Q: What is the target?

A: CheW from Rhodoblastus sp., a coupling protein of bacterial chemotaxis. The binder is a nanobody. All structures and outcomes here are computed, with each effect coming from a comparison of predicted interfaces, not from measurement.

Q: The target sequence is MSFEPSRMSSEAPRAAANALDGYFSIKVADDVFGLPVTRVQTIFRIGPVTRAPGGPRDIVGLVNLRGKIVTAVSLRRRLGLKAEGDGPGSLAIGIEHAGEAFALLVDEIGDVLSLAPDTTVAPPPHIARGRAKFAAAYHRVAGTLMPLLNIDAVFDFTEDR

The starting nanobody is QVKLEESGGGSVQTGGSLRLTCAASGRSFIPIIMGWFRQAPGKEREFVSGINWSDGRTGYADSVKGRFTISRDNAKNTVDLQMNSLKPEDTAIYYCAALLRVRGSGTIEIEFYWGQGTQVTVSS

Backbone model:
């Protein structure tokens, strides 16, 4: 039987995620974040955006991803930056959070880095306010600091700004 | 689509060696991570070893460190697992696993694939 129920396979994605601590490098303006490869489902450029009036400011609207309508969230807006790169043709990452698919708009997506747990460092004391909650951890990589994107915070609109 | 094919499994005595190979083939793709998992009877599938295609870094489960070596061939999209100093506890079905960038219709899909598995049996 080649069929496998989704509940029975929940451990495989976690095991793969823990294998190499792999992270996509994601660029937004001058900021670069690590994003776990296991959280990325697809990379695409958005088409037409359907506005969602009355929603949180950081939600750009609704877009089509493989025939399904998903919520488009601007990482620029989440980070408190000017709203740019959020129209048709903009780069997006398909991510599932809490059973729902989202399109996360970013400026660039680069190579995959292996960020071992023993390179974890304390948060730097000079982090701009409003960005600290979007970094889940920090890693020292070749003498530079790589924040990991806090995906749960990015898609948590319960404290809507 | 894309498929993974394992080879090199078999039976050996304790202390012996085996070399497994996994080849990824199919439509346009770029590997992200490739590696090996194993499943002994009655147990969950567990990570054995993997390699990051971008930077070449490798990882190993503690139970195989120092005995197993993973390597890759970028041109052929293959990974090998050299298994030395084999123990009866290494007896399992070994599965190739890959996380790939796969070209879709206007998208790049991040897809996870399993191979069919190859049996490794280590006897006393």
């Amino acid at each position: 039987m080649s069929f496998e129920p989704s509940r029975m396979s929940s451990e495989a994605p976690r095991a793969a995620a823990n294998a190499l601590d792999g992270y996509f490098s994601i660029k937004v303006a001058d900021d670069v974040f690590g994003l776990p490869v296991t959280r990325v489902q697809t990379i695409f450029r958005i088409g037409p955006v359907t506005r969602a009036p009355g929603g949180p400011r950081d939600i750009v609207g609704l877009v089509n991803l493989r025939g399904k309508i998903v919520t488009a969230v601007s990482l620029r807006r989440r980070l408190g930056l000017k709203a740019e790169g959020d129209g048709p043709g903009s780069l997006a990452i398909g991510i599932e959070h809490a059973g729902e698919a989202f399109a996360l708009l970013v400026d660039e997506i680069g190579d995959v880095l292996s960020l071992a747990p023993d390179t974890t460092v304390a948060p730097p004391p000079h982090i701009a306010r409003g960005r600290a909650k979007f970094a889940a951890a920090y890693h020292r990589v070749a003498g530079t600091l790589m924040p990991l994107l806090n995906i749960d915070a990015v898609f948590d609109f319960t404290e809507d700004r | 689509q894309v498929k993974l094919e394992e080879s090199g499994g078999g039976s050996v005595q304790t202390g012996g060696s085996l070399r497994l190979t996994c080849a990824a083939s199919g439509r346009s793709f770029i590997p992200i991570i490739m590696g090996w998992f194993r499943q002994a009877p009655g147990k969950e599938r567990e990570f054995v070893s993997g390699i990051n295609w971008s930077d070449g870094r490798t990882g190993y489960a503690d139970s195989v460190k120092g005995r197993f070596t993973i390597s890759r061939d970028n041109a052929k999209n293959t990974v090998d697992l050299q298994m030395n100093s084999l123990k009866p506890e290494d007896t399992a079905i070994y599965y190739c696993a890959a996380l790939l960038r796969v070209r879709g219709s206007g998208t790049i899909e991040i897809e996870f694939y399993w191979g069919q598995g190859t049996q490794v049996t280590v006897s006393s």

Numbering each chain sequentially, without an antibody scheme, where is the site?

A: The nanobody's CDR3 pairs backbone to backbone with CheW's strand at Gln41 and Ile43, near Val37 and Arg66. CDR1 and CDR2 reach the target's Leu20, Val112 and Ser114, while the framework meets its alanine-rich N-terminal stretch.

Q: What happens with aspartate 55 to histidine, arginine 101 to valine and glycine 106 to histidine?

A: Asp55 hydrogen-bonds to the backbone of CheW's Ser114; the other two only graze the target. The variant is predicted to weaken binding sharply. No reliable complex emerges, so the cause is unclear.

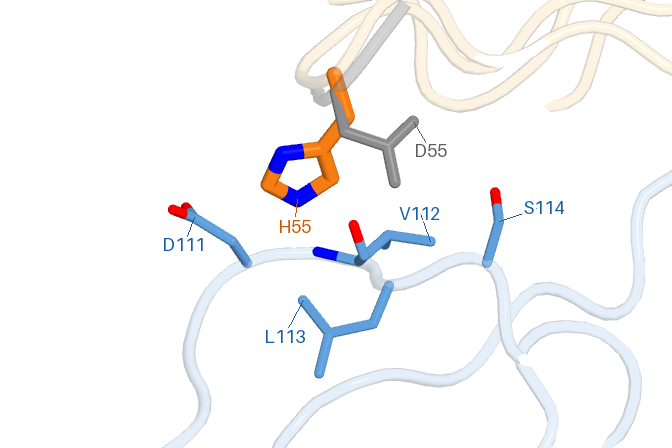
Aspartate 55 to histidine near CheW's Asp111 through Ser114, with old side chains gray, new ones orange and target residues blue. Here and below, any dashes link polar atoms that lie close in one sampled model; the text follows the consensus of the predictions, so the two can differ.

Q: And isoleucine 33 to proline, serine 54 to aspartate and arginine 101 to proline?

A: Ile33 rests against CheW's Leu20, while the others make marginal contact. Together they are predicted to impair binding severely, leaving the placement uncertain. The prolines may distort their loops.

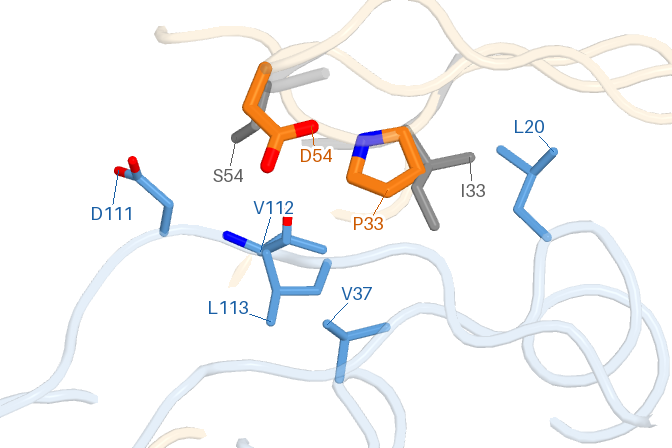
Isoleucine 33 to proline and serine 54 to aspartate, beside CheW's Leu20 and Asp111.

Q: How about glycine 50 to phenylalanine, isoleucine 110 to phenylalanine and phenylalanine 112 to tryptophan?

A: Ile110 lies against CheW's Val40 and Gln41, pairing with the latter's backbone; the others contribute little contact. Predicted binding weakens greatly, with no dependable docking. Three larger side chains may crowd the interface.

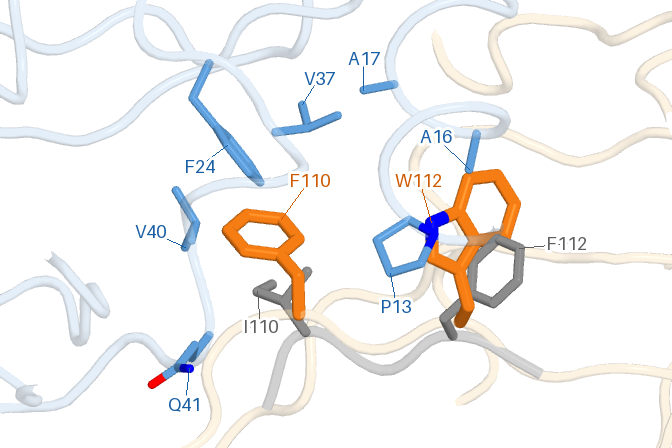
Isoleucine 110 to phenylalanine and phenylalanine 112 to tryptophan, near CheW's Ala16, Val40 and Gln41.

Q: Isoleucine 33 to leucine, with phenylalanine 112 to leucine?

A: Ile33 touches CheW's Leu20, and Phe112 has no consistent partner. The pair is predicted to impair binding heavily. Leu33 adds the target's Val37 and Leu112 engages its Gln41, but the nanobody moves and loses contacts with CheW's Ala12, Ala15 and Phe44. Those losses probably outweigh the gains.

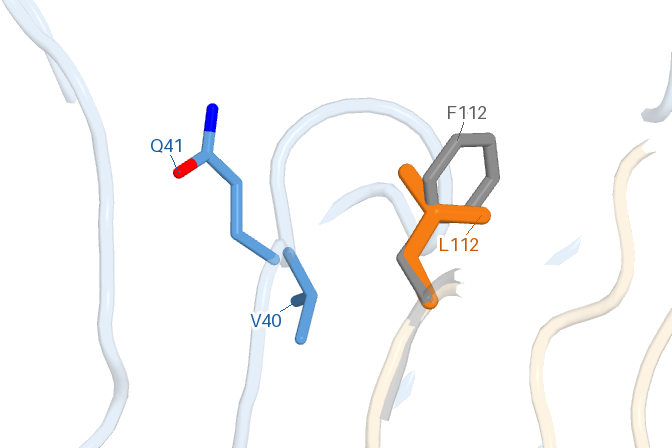
Phenylalanine 112 to leucine, beside CheW's Val40 and Gln41.

Q: What of glycine 50 to proline, isoleucine 51 to tyrosine and asparagine 52 to aspartate?

A: Gly50 and Ile51 skim CheW's Leu20, and Asn52 hydrogen-bonds to its Ser114. This variant is predicted to weaken binding. The nanobody docks differently, with Pro50 against the target's Ala19 and Asp52 faintly touching its Arg14. Losing the Ser114 bond may contribute.

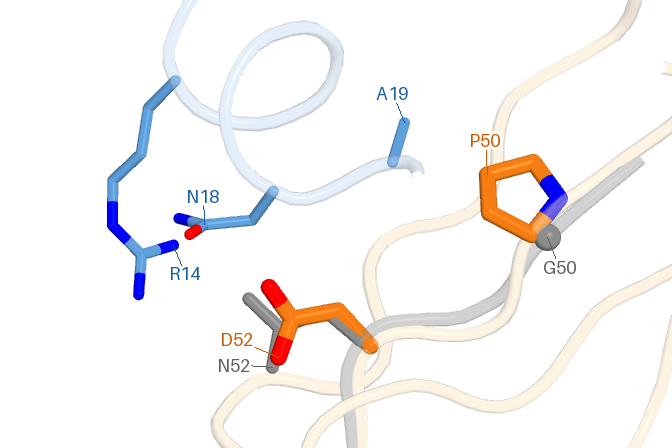
Asparagine 52 to aspartate and glycine 50 to proline, near CheW's Arg14, Asn18 and Ala19.

Q: Leucine 99 to asparagine and glycine 106 to proline?

A: Leu99 sits against CheW's Val37, and Gly106 brushes its Phe44. Binding is predicted to weaken markedly, and no trustworthy arrangement appears. Asparagine offers Val37 less nonpolar surface, and proline may constrain CDR3.

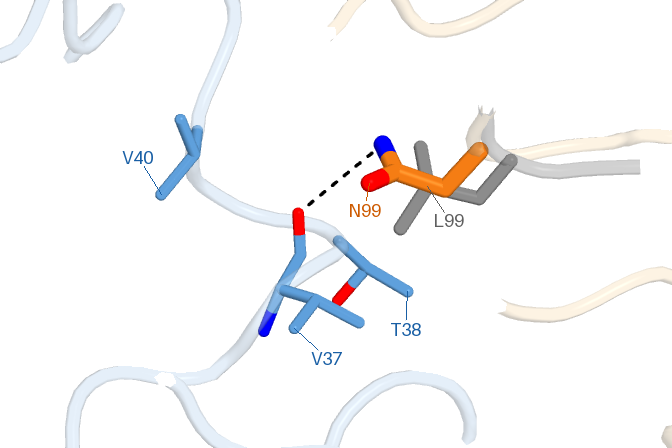
Leucine 99 to asparagine, beside CheW's Val37, Thr38 and Val40.

Q: How do isoleucine 51 to leucine, glycine 59 to valine and isoleucine 110 to histidine fare?

A: The first two lie loosely by CheW's Leu20, while Ile110 meets its Val40 and Gln41. They are predicted to impair binding badly, with no settled complex. A polar ring may suit that largely nonpolar spot poorly.

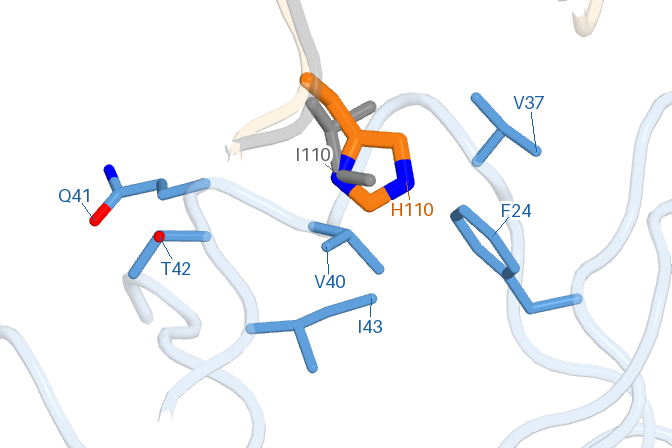
Isoleucine 110 to histidine, among CheW's Phe24, Val40 and Gln41.

Q: And isoleucine 51 to proline with leucine 99 to isoleucine?

A: Ile51 hardly reaches CheW's Leu20; Leu99 contacts its Val37. Predicted binding weakens steeply, and the docking is unreliable. Proline may disturb the strand leading into CDR2, though neither mutation is isolated.

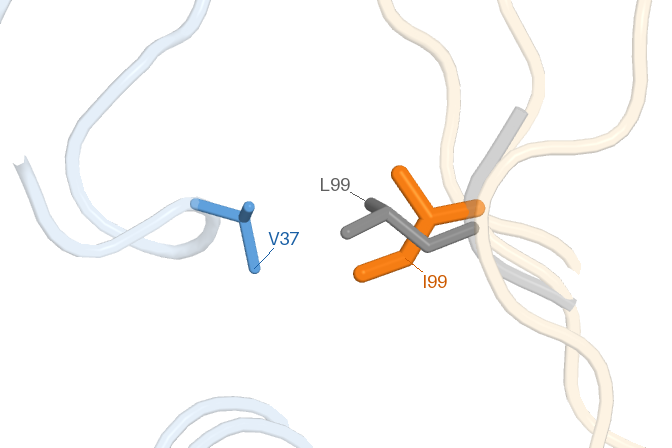
Leucine 99 to isoleucine, next to CheW's Val37.

Q: What about arginine 57 to glycine, leucine 99 to arginine and threonine 107 to isoleucine?

A: Arg57 hydrogen-bonds to the backbone of CheW's Ser114, Leu99 touches its Val37, and Thr107 its Phe44. The combination is predicted to strengthen binding and becomes the working design. Ile107 now spans the target's Thr42, Phe44 and Arg66, and Arg99 covers its Val37 and Thr38. Gly57 gives up the hydrogen bond. As the nanobody resettles, its Asn52 gains a bond to the backbone of CheW's Val112, while two bonds to the target's Thr42 disappear. Broader packing plausibly outweighs the losses.

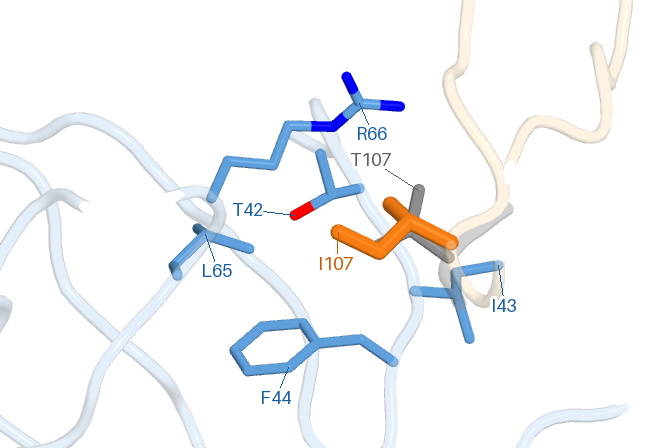
Threonine 107 to isoleucine, among CheW's Thr42, Phe44 and Arg66.

Q: From there, isoleucine 33 to glutamate and arginine 99 to lysine?

A: Ile33 meets CheW's Leu20, and Arg99 its Val37 and Thr38. These are predicted to weaken binding drastically, yielding no credible placement. Glutamate may be unwelcome between the target's nonpolar Leu20 and acidic Asp21.

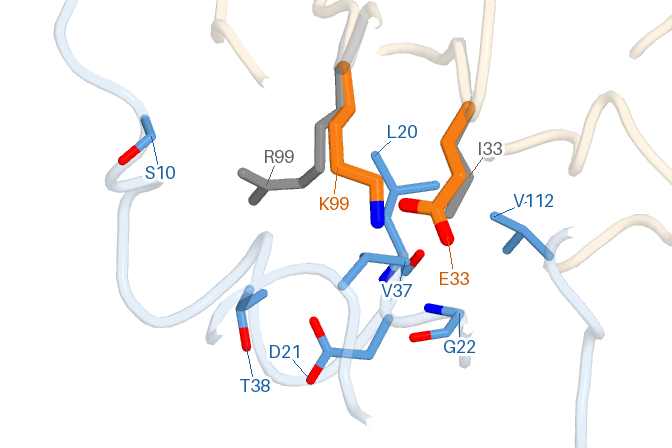
Isoleucine 33 to glutamate and arginine 99 to lysine, near CheW's Leu20, Asp21 and Val37.

Q: Isoleucine 32 to valine and isoleucine 107 to glutamine?

A: Ile32 leans on CheW's Val112, and Ile107 on its Thr42, Phe44 and Arg66. The variant is predicted to impair binding greatly. In a different docking, Val32 finds no lasting partner and Gln107 only skirts the target's Phe44 and its neighbours. Both mutations reduce nonpolar surface, a likely cause.

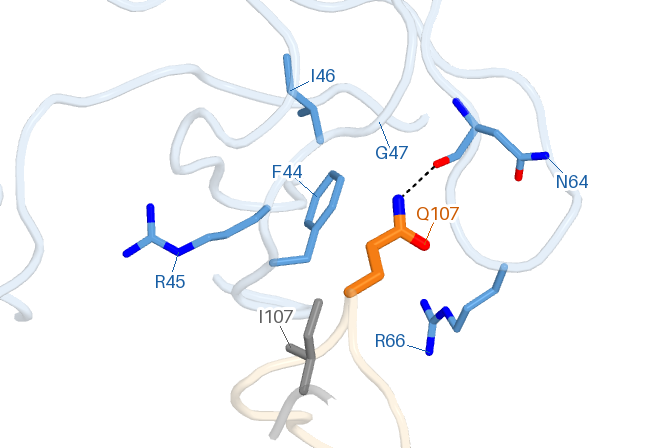
Isoleucine 107 to glutamine, near CheW's Phe44, Arg45 and Arg66.

Q: What do isoleucine 32 to leucine and isoleucine 33 to leucine do?

A: The isoleucines touch CheW's Val112 and Leu20 respectively. The pair is predicted to improve binding and is carried forward. Both contacts persist, with Leu32 adding the target's Phe24 and Leu33 its Asp21. The nanobody adjusts, and its Arg99 hydrogen-bonds to the backbone of CheW's Leu20. Leucine's branching may fit better here, but Leu33 also appeared in an earlier losing variant, so context seems to matter.

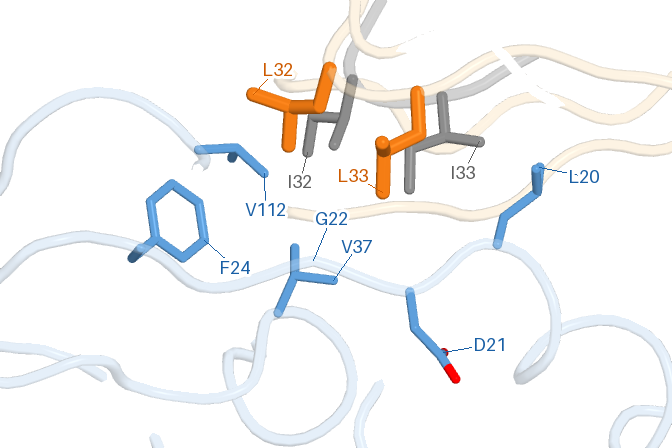
Isoleucine 32 to leucine and isoleucine 33 to leucine, beside CheW's Leu20, Asp21, Phe24 and Val112.

Q: Then leucine 33 to proline, asparagine 52 to glycine and isoleucine 110 to methionine?

A: On CheW, Leu33 contacts Leu20 and Asp21, Asn52 bonds to Val112 and Ser114, and Ile110 meets Phe24, Val40 and Gln41. Binding is predicted to weaken severely, without a convincing complex. Three anchors change at once, and any could be responsible.

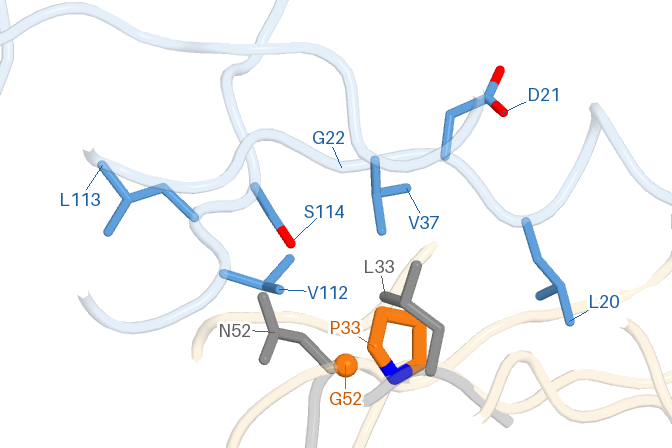
Leucine 33 to proline and asparagine 52 to glycine, near CheW's Leu20, Val112 and Ser114.

Q: How about leucine 33 to isoleucine, arginine 99 to leucine and isoleucine 107 to threonine?

A: On CheW, Leu33 touches Leu20 and Asp21, Arg99 bonds to the backbone at Ala17 and Leu20, and Ile107 covers Thr42, Phe44 and Arg66. Restoring the starting residues is predicted to impair binding substantially. Each keeps a single target partner: Leu20, Val37 and Arg66 respectively. The bonds to CheW's Thr42 return, but apparently cannot replace the lost packing and arginine's hydrogen bonds.

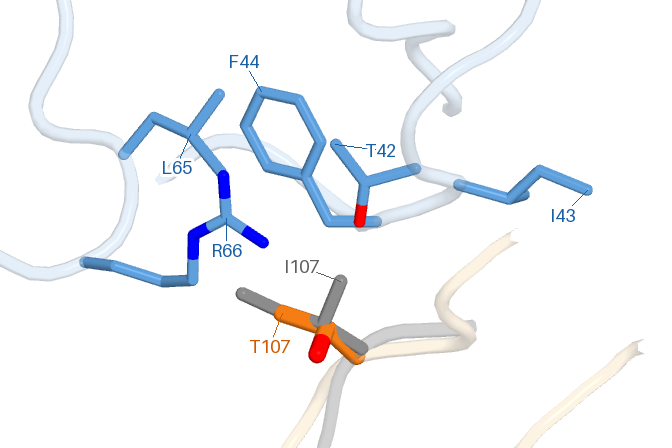
Isoleucine 107 to threonine, beside CheW's Thr42, Phe44 and Arg66.

Q: Arginine 99 to histidine, isoleucine 107 to lysine and isoleucine 110 to tyrosine?

A: Arg99 bonds to CheW's backbone, while the isoleucines flank its strand from Val40 to Phe44. Predicted binding weakens sharply, and the placement is unresolved. Histidine may lack the reach, lysine may repel the target's Arg66, and tyrosine may be too bulky.

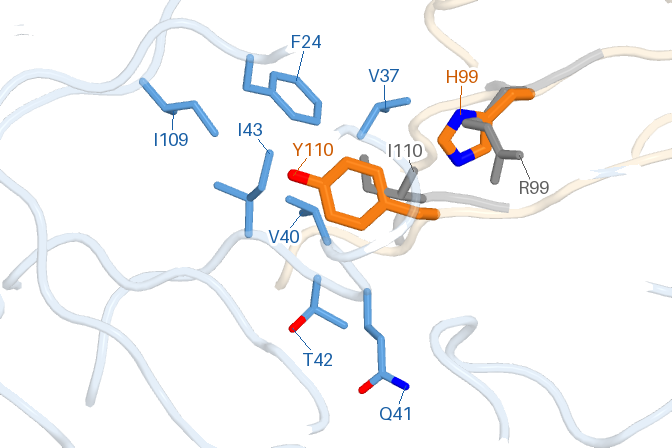
Arginine 99 to histidine and isoleucine 110 to tyrosine, near CheW's Phe24, Val37 and Val40.

Q: And isoleucine 30 to arginine, arginine 101 to alanine and glycine 104 to aspartate?

A: None of these holds a consistent contact with CheW. The variant is predicted to strengthen binding and becomes the working design. Asp104 forms a salt bridge and a backbone hydrogen bond with the target's Arg66, while Arg30 and Ala101 remain unengaged. With some repositioning, the nanobody's Ser54 bonds to the backbone of CheW's Val112, and its Ile107 reaches the target's Leu65. The charge pairing is a likely contributor, though it is not isolated.

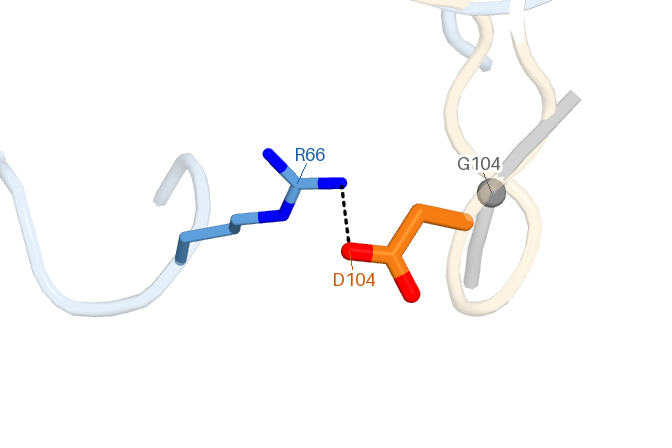
Glycine 104 to aspartate, next to CheW's Arg66.

Q: Which design is best overall?

A: That one, which is predicted to improve binding greatly over the start and has a confidently modelled interface. It carries Arg30, Leu32, Leu33, Gly57, Arg99, Ala101, Asp104 and Ile107.

Its sequence is QVKLEESGGGSVQTGGSLRLTCAASGRSFRPLLMGWFRQAPGKEREFVSGINWSDGGTGYADSVKGRFTISRDNAKNTVDLQMNSLKPEDTAIYYCAARLAVRDSGIIEIEFYWGQGTQVTVSS

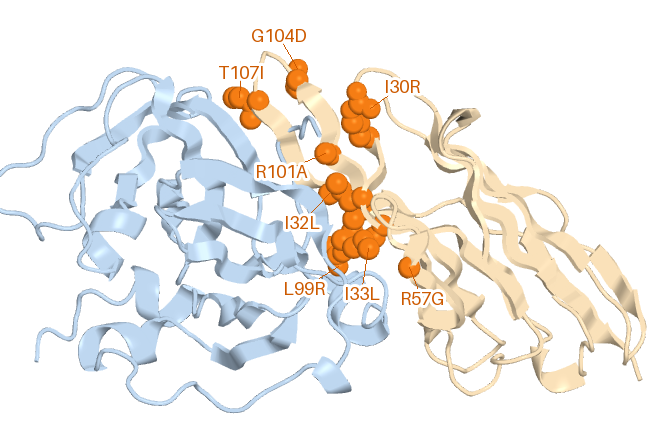
The final complex, with CheW pale blue, the nanobody pale orange and side chains that differ from the start as orange spheres.

Q: What does this target want from a binder?

A: The predictions favor aliphatic side chains on CheW's nonpolar patches: leucines at nanobody positions 32 and 33 against the target's Phe24, Val112 and Leu20, and isoleucines at 107 and 110 against its Phe44, Leu65 and Val40. The nanobody's Ile108 and Ile110 supply backbone pairing with the target strand.

They also favor specific polar partners. The nanobody's Arg99 bonds to the backbone of CheW's Leu20 and forms a salt bridge with its Asp21. The nanobody's acidic Asp104 and Glu109 meet the target's Arg66, and its Asn52 and Ser54 hydrogen-bond along the target's Val112 to Ser114.

They disfavor prolines in or beside the binding loops, rings at nanobody position 110, polar residues at 107 and replacing Arg99. Because every variant combines mutations, these preferences remain inferences.